Designing a nanobody against a Fusobacterium PRD domain-containing protein

Target, a PRD domain-containing protein from Fusobacterium: MKELLKDVQTRLKMSDEEFDMYLPDAEHTTKILKEEKIEFLPDFKLVFYAHMISLAKRLKEDIALDCGDDCPEDEVEREAIEVSEKIIIPLAEKYKRDLNRMEIVLAAIQLQLAMEMQKEN

Starting nanobody, numbered sequentially along its chain: QVQLQESGGGLVQAGGSLRLSCAASGNLFLLISTGWYRQAPGKEREFVASIFFRGRTNYADSVKGRFTISRDNAKNTVYLQMNSLKPEDTAVYYCAVRQLGFDPRHFLKRYWGQGTQVTVSS

This is the structural model for those sequences.
């Protein structure tokens, strides 16, 4: 985990001071993943934590995420949405922001990928 | 970048079948899903079917039981088998993929094919 978070910090181009502000949000994310028994493969784990720390920064700065061409709502199952809500709702409350549906869906598609990879056994 | 090549469209009588193909090439690392969408004249583009990373499929209600999405990993190709076609299925069919990346501003990218026309006559 420590080496993964170092890679995340490097890819996000964050100073030590800025990254340290979001470490509690990474811990919160890890707690929920553990409770939901969700594991990511290494490449997907790095992307997910980079996304979640970027999400925390967007919440702090009150910035909306750009979905690009469209949001992947039609590809995401309710189960993955529920896990995403468990992670993101507390973060939105912490930073005193309204819940953003796009953030829920964009995290959910990555969670769904992890859940599907675990089912093959 | 990902390039998508669609094929298999055409004219068919109601009740007939067509098989669409979407061949992917280029940088396929972290490509997590492939889907089919369609747009009829004067209507918005709508979801038809998708196949996720490990093979889970989703279908629009209007095509369930008639259309089947499948994947051939050796050819990097996704298929849409369309059976029991109806005039209402007439549309341009688009293949699209989603790819994860490490750029936090563009971590989920979408690539579209050019589209292939499907026309179902009565």
């Amino acid at each position: 985990m420590k080496e993964l978070l170092k890679d995340v910090q490097t890819r996000l181009k964050m100073s030590d001071e800025e990254f340290d502000m979001y470490l509690p949000d990474a811990e919160h994310t890890t707690k929920i993943l553990k409770e939901e028994k969700i594991e990511f493969l290494p490449d997907f784990k790095l992307v997910f934590y980079a996304h979640m720390i970027s999400l925390a920064k967007r919440l702090k700065e009150d910035i909306a995420l750009d979905c690009g061409d469209d949001c992947p709502e039609d590809e995401v199952e309710r189960e993955a949405i529920e896990v995403s809500e468990k992670i993101i709702i507390p973060l939105a409350e912490k930073y005193k922001r309204d819940l953003n549906r796009m953030e829920i869906v964009l995290a959910a598609i990555q969670l769904q990928l992890a859940m599907e990879m675990q089912k093959e056994n | 970048q990902v390039q998508l090549q669609e094929s298999g469209g055409g004219l068919v009588q109601a009740g007939g079948s067509l098989r669409l193909s979407c061949a992917a090439s280029g940088n396929l690392f972290l490509l997590i899903s492939t889907g089919w969408y369609r747009q009829a004249p004067g209507k918005e583009r709508e979801f038809v079917a998708s196949i996720f990373f490990r093979g889970r499929t989703n279908y629009a209600d209007s095509v369930k039981g008639r259309f089947t999405i499948s994947r051939d990993n050796a050819k990097n190709t996704v298929y849409l088998q369309m059976n029991s076609l109806k005039p209402e299925d007439t549309a341009v069919y688009y293949c699209a993929v989603r790819q994860l990346g490490f750029d936090p501003r563009h971590f989920l990218k979408r690539y579209w094919g050019q589209g292939t026309q499907v026309t179902v006559s009565s």

Every structure here, like every gain, loss or neutral effect, was computed rather than measured.

Trial 1. The binder received R to P at position 54 and N to Y at position 58, both in CDR2, plus R to K at position 110 in CDR3. This design came out ahead in the prediction and became the running best. P54 kept arginine's contact with target M117 and added E116 and E120. N58 had only grazed target E75 and E77, whereas the longer tyrosine hydrogen-bonded to E77 and the E75 backbone. The salt bridge from position 110 moved from target E75 to D70. This trial alone could not divide the credit.

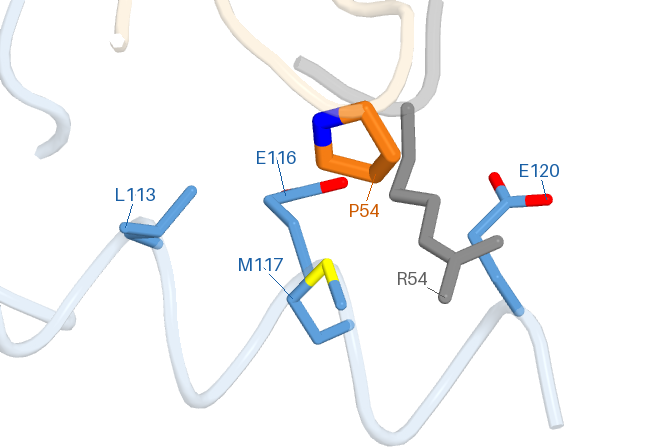
R to P at position 54, with the old side chain gray, the new one orange, and target L113, E116, M117 and E120 blue. The close-ups each come from a single predicted structure, whose polar contacts are dashed; a bond that most other predictions lack is treated as absent in the text.

Trial 2. G to T at position 101, in CDR3, was predicted to boost binding and was carried forward. Both residues merely brushed target V47, so direct contacts did not explain the gain. Threonine may have influenced the loop's shape, since binder F107 shifted from target A50 to L65 and L106.

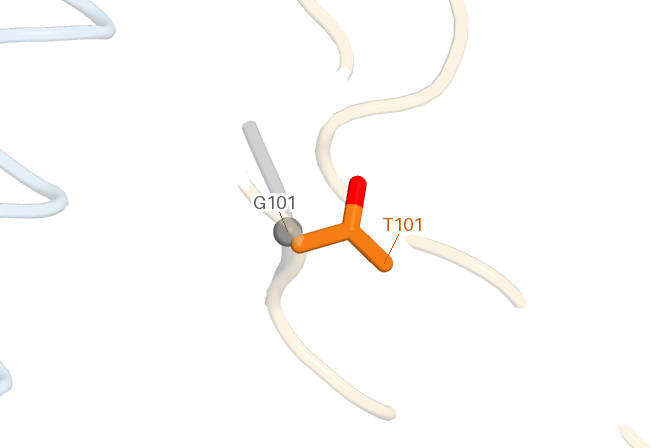
G to T at position 101, with no target residue near enough to draw.

Trial 3. T to M at position 101, F to V at position 102 and R to Y at position 105, all in CDR3, were together expected to reduce affinity greatly. Position 101 stayed marginal, and Y105 gained packing against target R58. F102 had covered target R11, L46, V47 and A50, but the smaller valine reached only R11 and V47, a plausible source of the loss.

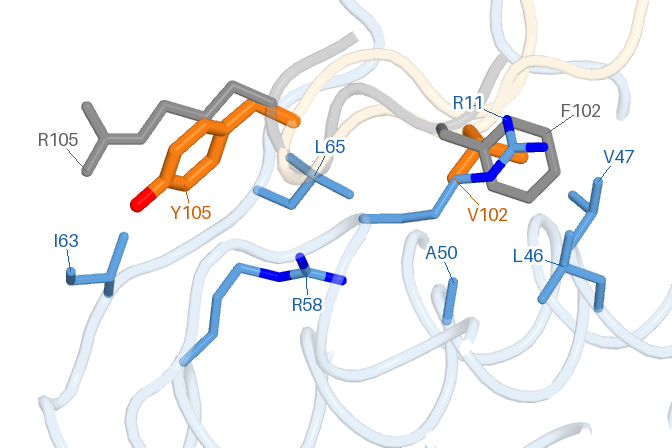
F to V at position 102 and R to Y at position 105, with target residues including R11, L46, V47 and R58.

Trial 4. L to E at position 100, in CDR3, came out far behind in the prediction. Glutamate retained leucine's contacts with target F44, V47 and Q110 and even added a hydrogen bond to Q110. That bond probably could not repay the cost of drawing a charge out of water and placing it beside hydrophobic side chains.

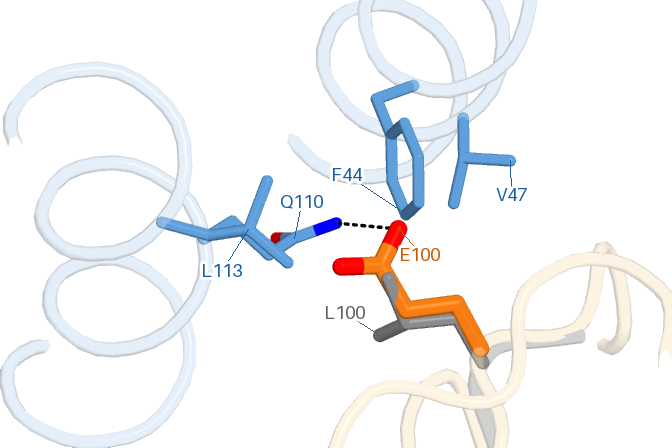
L to E at position 100, beside target F44, V47, Q110 and L113.

Trial 5. R to K at position 56 in CDR2, T to G at position 101 and F to P at position 107 were jointly predicted to be harmless, though no better, so the running best stayed. K56 lost arginine's salt bridges to target E77 and E116. G101 remained peripheral, and P107 held target H51 and L65 but released L106. Binder L108 picked up target P72 and L106, which may have compensated.

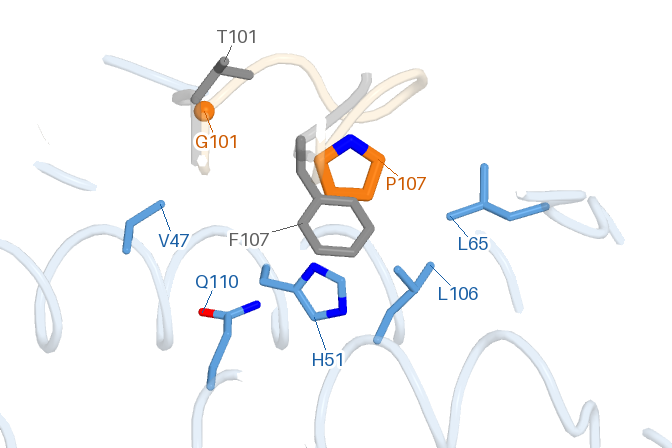
F to P at position 107 and T to G at position 101, with target V47, H51, L65, L106 and Q110.

Trial 6. L to I at position 100 was far inferior by the score. Leucine had lain against target F44, V47 and Q110, while isoleucine kept only Q110. Both are hydrophobic and equal in size, so the likely issue was shape: isoleucine branches closer to the backbone.

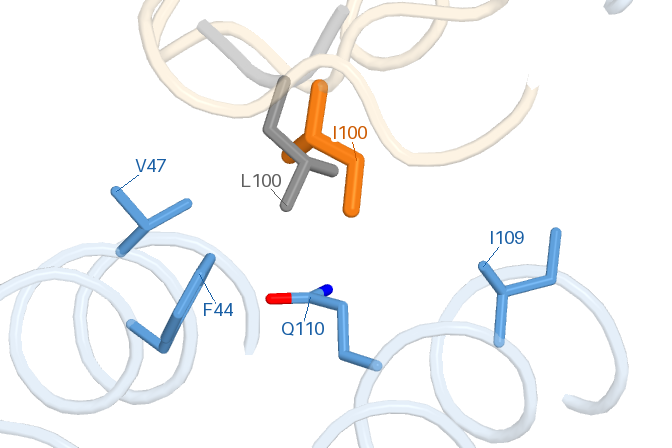
L to I at position 100, near target F44, V47, I109 and Q110.

Trial 7. With Y to R at position 58, F to L at position 102 and L to F at position 108, the design came out far behind in the prediction. R58 exchanged tyrosine's hydrogen bonds to target E75, E77 and Q112 for a bond to the D74 backbone and a salt bridge with E77. L102 lost target L46 and A50. The larger F108 gained packing with target L106 and I109, apparently too little to offset the other changes.

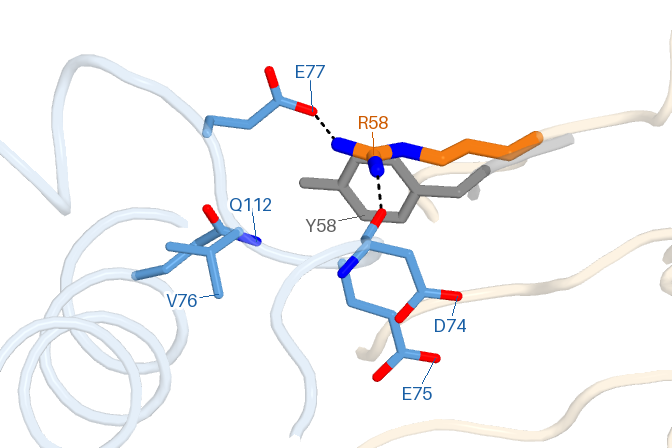
Y to R at position 58, with target D74, E75, V76, E77 and Q112.

Trial 8. F to N at position 102 was predicted to diminish binding sharply. Asparagine still met target R11 but gave up L46, V47 and A50. A short polar side chain was presumably a poor cover for this hydrophobic stretch of helix.

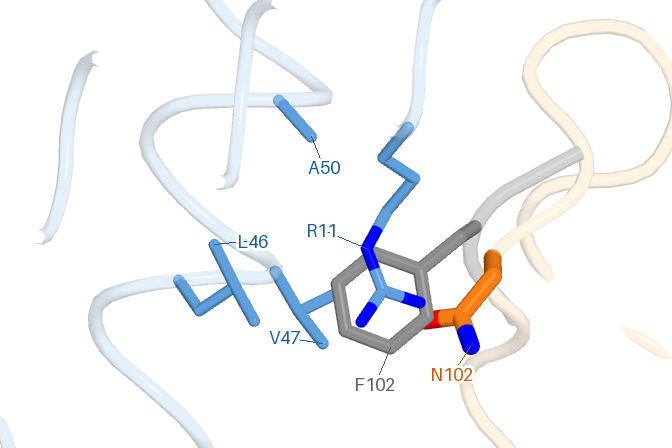
F to N at position 102, beside target R11, L46, V47 and A50.

Trial 9. F to Y at position 102 was expected to leave affinity about the same and was not adopted. Tyrosine preserved the packing against target R11, L46 and V47, though not A50. Keeping the aromatic ring seemed sufficient, with no evident benefit from the hydroxyl.

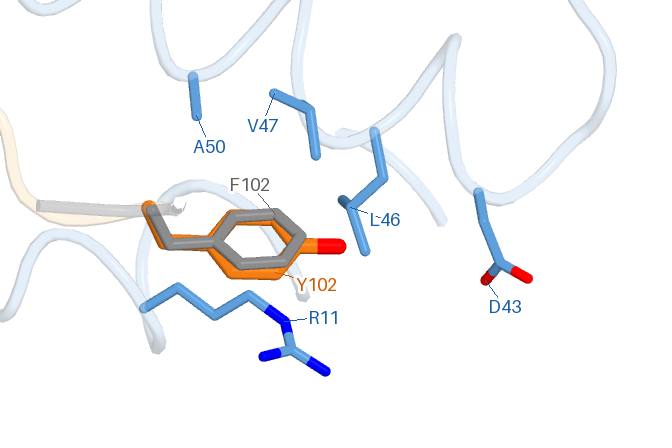
F to Y at position 102, with target R11, D43, L46, V47 and A50.

Trial 10. L to A at position 30 in CDR1 accompanied F to W at position 53 and Y to M at position 58 in CDR2. The set was predicted to be very harmful. L30 had rested against target D43, F44 and V47, while alanine scarcely reached F44. W53 kept target M117 and added L113, but M58 made none of tyrosine's hydrogen bonds. The losses at positions 30 and 58 could each have contributed.

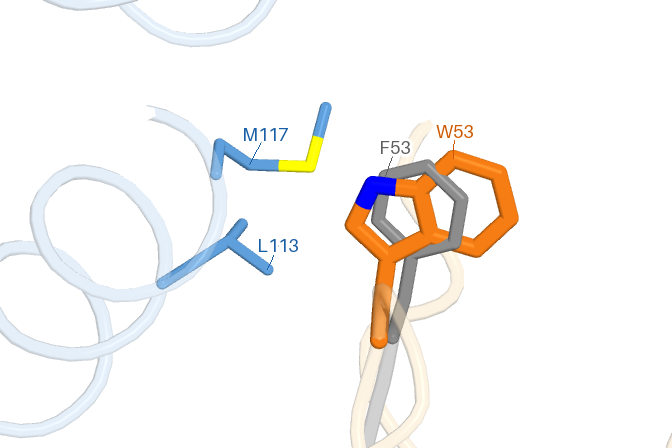
F to W at position 53, next to target L113 and M117.

Trial 11. F to L at position 102, now alone, was expected to reduce affinity substantially. Leucine retained target R11, L46 and V47 and lost A50, just as tyrosine had, so those contacts did not explain the different outcomes. A broad, flat ring may fit this surface better than a branched chain. Binder K110 also lost its salt bridge to target D70.

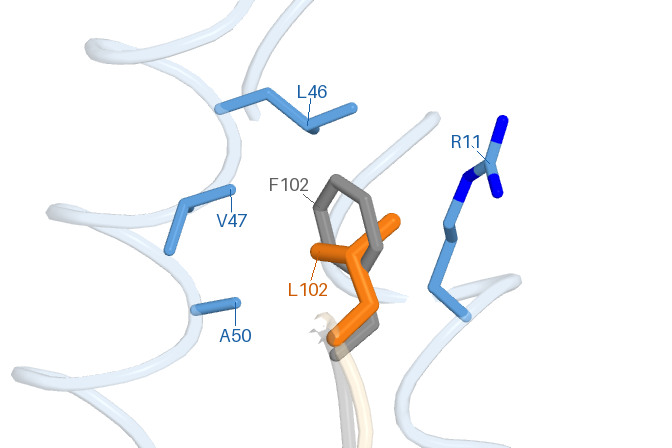
F to L at position 102, near target R11, L46, V47 and A50.

Trial 12. S to G at position 50 in CDR2, with R to V at position 98 and F to Y at position 102 in CDR3, gave a design far inferior by the score. Glycine removed serine's hydrogen bond to target E75, and valine removed arginine's salt bridges to target D70 and E75. Y102 packed as in trial 9, where it was tolerated, so suspicion fell on the lost partners of these acidic residues.

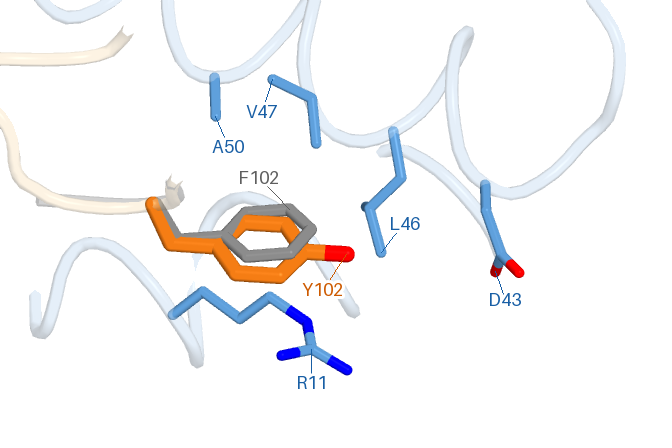
F to Y at position 102, among target R11, D43, L46, V47 and A50.

Trial 13. Y to N at position 58, restoring the starting residue, was predicted to diminish binding greatly. Asparagine only skimmed target E77, and tyrosine's hydrogen bonds to target E75, E77 and Q112 vanished. Binder S50 also lost its bond to target E75. By isolating one edit from trial 1, this reversal supported Y58 as an important contributor.

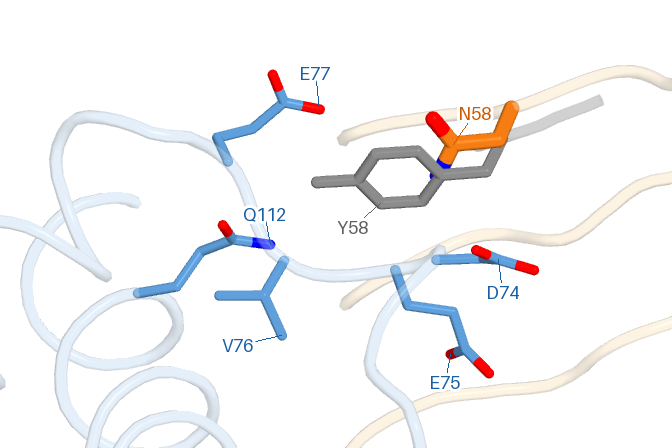
Y to N at position 58, beside target D74, E75, V76, E77 and Q112.

Trial 14. Y to L at position 58 came out far behind in the prediction. Leucine made only glancing contact with target D74 and E75 and could not replace tyrosine's hydrogen bonds. Hydrophobic bulk alone appeared ill suited to this polar site.

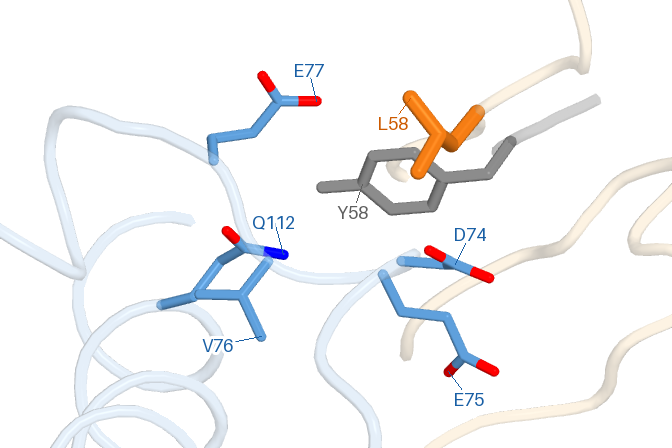
Y to L at position 58, near target D74, E75, V76, E77 and Q112.

Trial 15. P to N at position 54, T to Y at position 101 and F to Y at position 107 were together predicted to be very harmful. N54 gained a hydrogen bond to the backbone of target E116 but lost E120, and Y101 found no lasting contact. Y107 kept target H51 while trading L65 and L106 for S54. Binder Y58 also lost its bond to target E77. No single edit could be blamed.

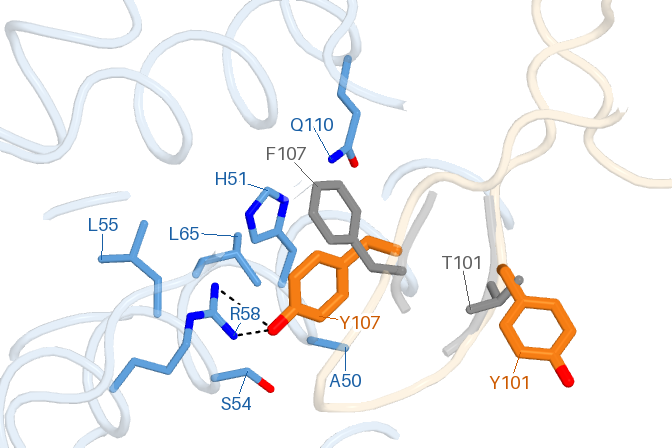
F to Y at position 107 and T to Y at position 101, with target residues including H51, S54 and L65.

Trial 16. F to L at position 53 was expected to enhance affinity, and this design became the running best. Phenylalanine had packed against target M117 alone, whereas leucine also engaged L113. It probably fitted more snugly against these hydrophobic residues, one helical turn apart. The predicted gain came although binder Y58 lost its bond to the backbone of target E75.

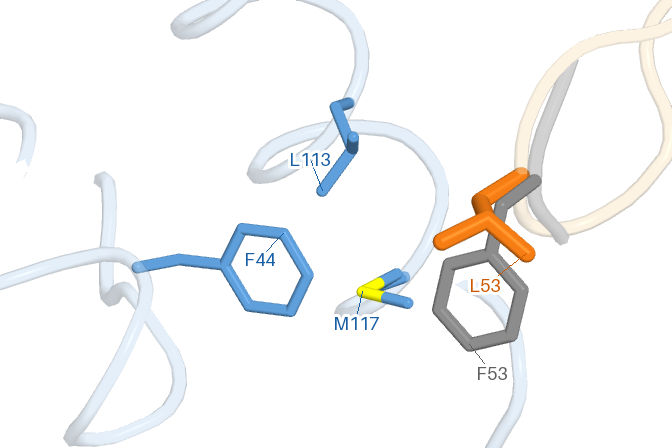
F to L at position 53, with target F44, L113 and M117.

The design from trial 16 was the best overall, far superior to the start by the score and with a confidently predicted interface. It carried F to L at position 53, R to P at position 54, N to Y at position 58, G to T at position 101 and R to K at position 110.

Final nanobody: QVQLQESGGGLVQAGGSLRLSCAASGNLFLLISTGWYRQAPGKEREFVASIFLPGRTYYADSVKGRFTISRDNAKNTVYLQMNSLKPEDTAVYYCAVRQLTFDPRHFLKKYWGQGTQVTVSS

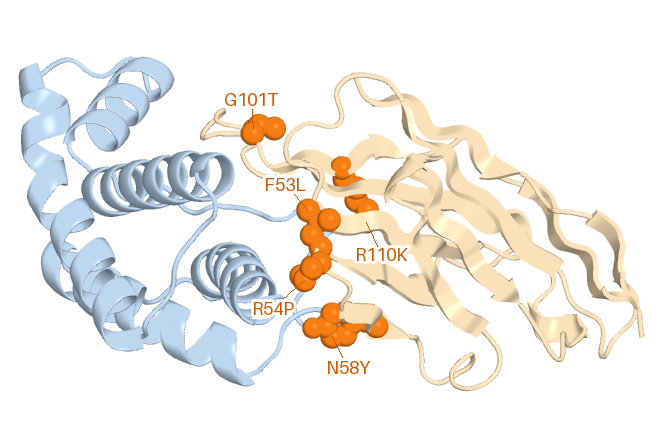
The final complex, with the target pale blue, the binder pale orange and side chains that differ from the start as orange spheres.

Against this target, the predictions favored closely fitted hydrophobic side chains over the helix bearing F44, L46 and V47. Binder position 100 did best with leucine, and position 102 with an aromatic ring, either phenylalanine or tyrosine. At the target's acidic loop, they favored polar partners: most clearly binder Y58, bonding to target E77 and nearby Q112, and probably binder S50 or R98, which were only removed together. Leucine was preferred to phenylalanine at binder position 53, facing target L113 and M117, and threonine to glycine at position 101, for less clear reasons. Binder P54 and K110 were retained but never tested alone.

The predictions argued against glutamate or isoleucine at binder position 100, asparagine or leucine at positions 58 and 102, and stripping polar partners from target D70 and E75. Even on the hydrophobic patches, they favored choosing a side chain for its shape as well as its hydrophobicity.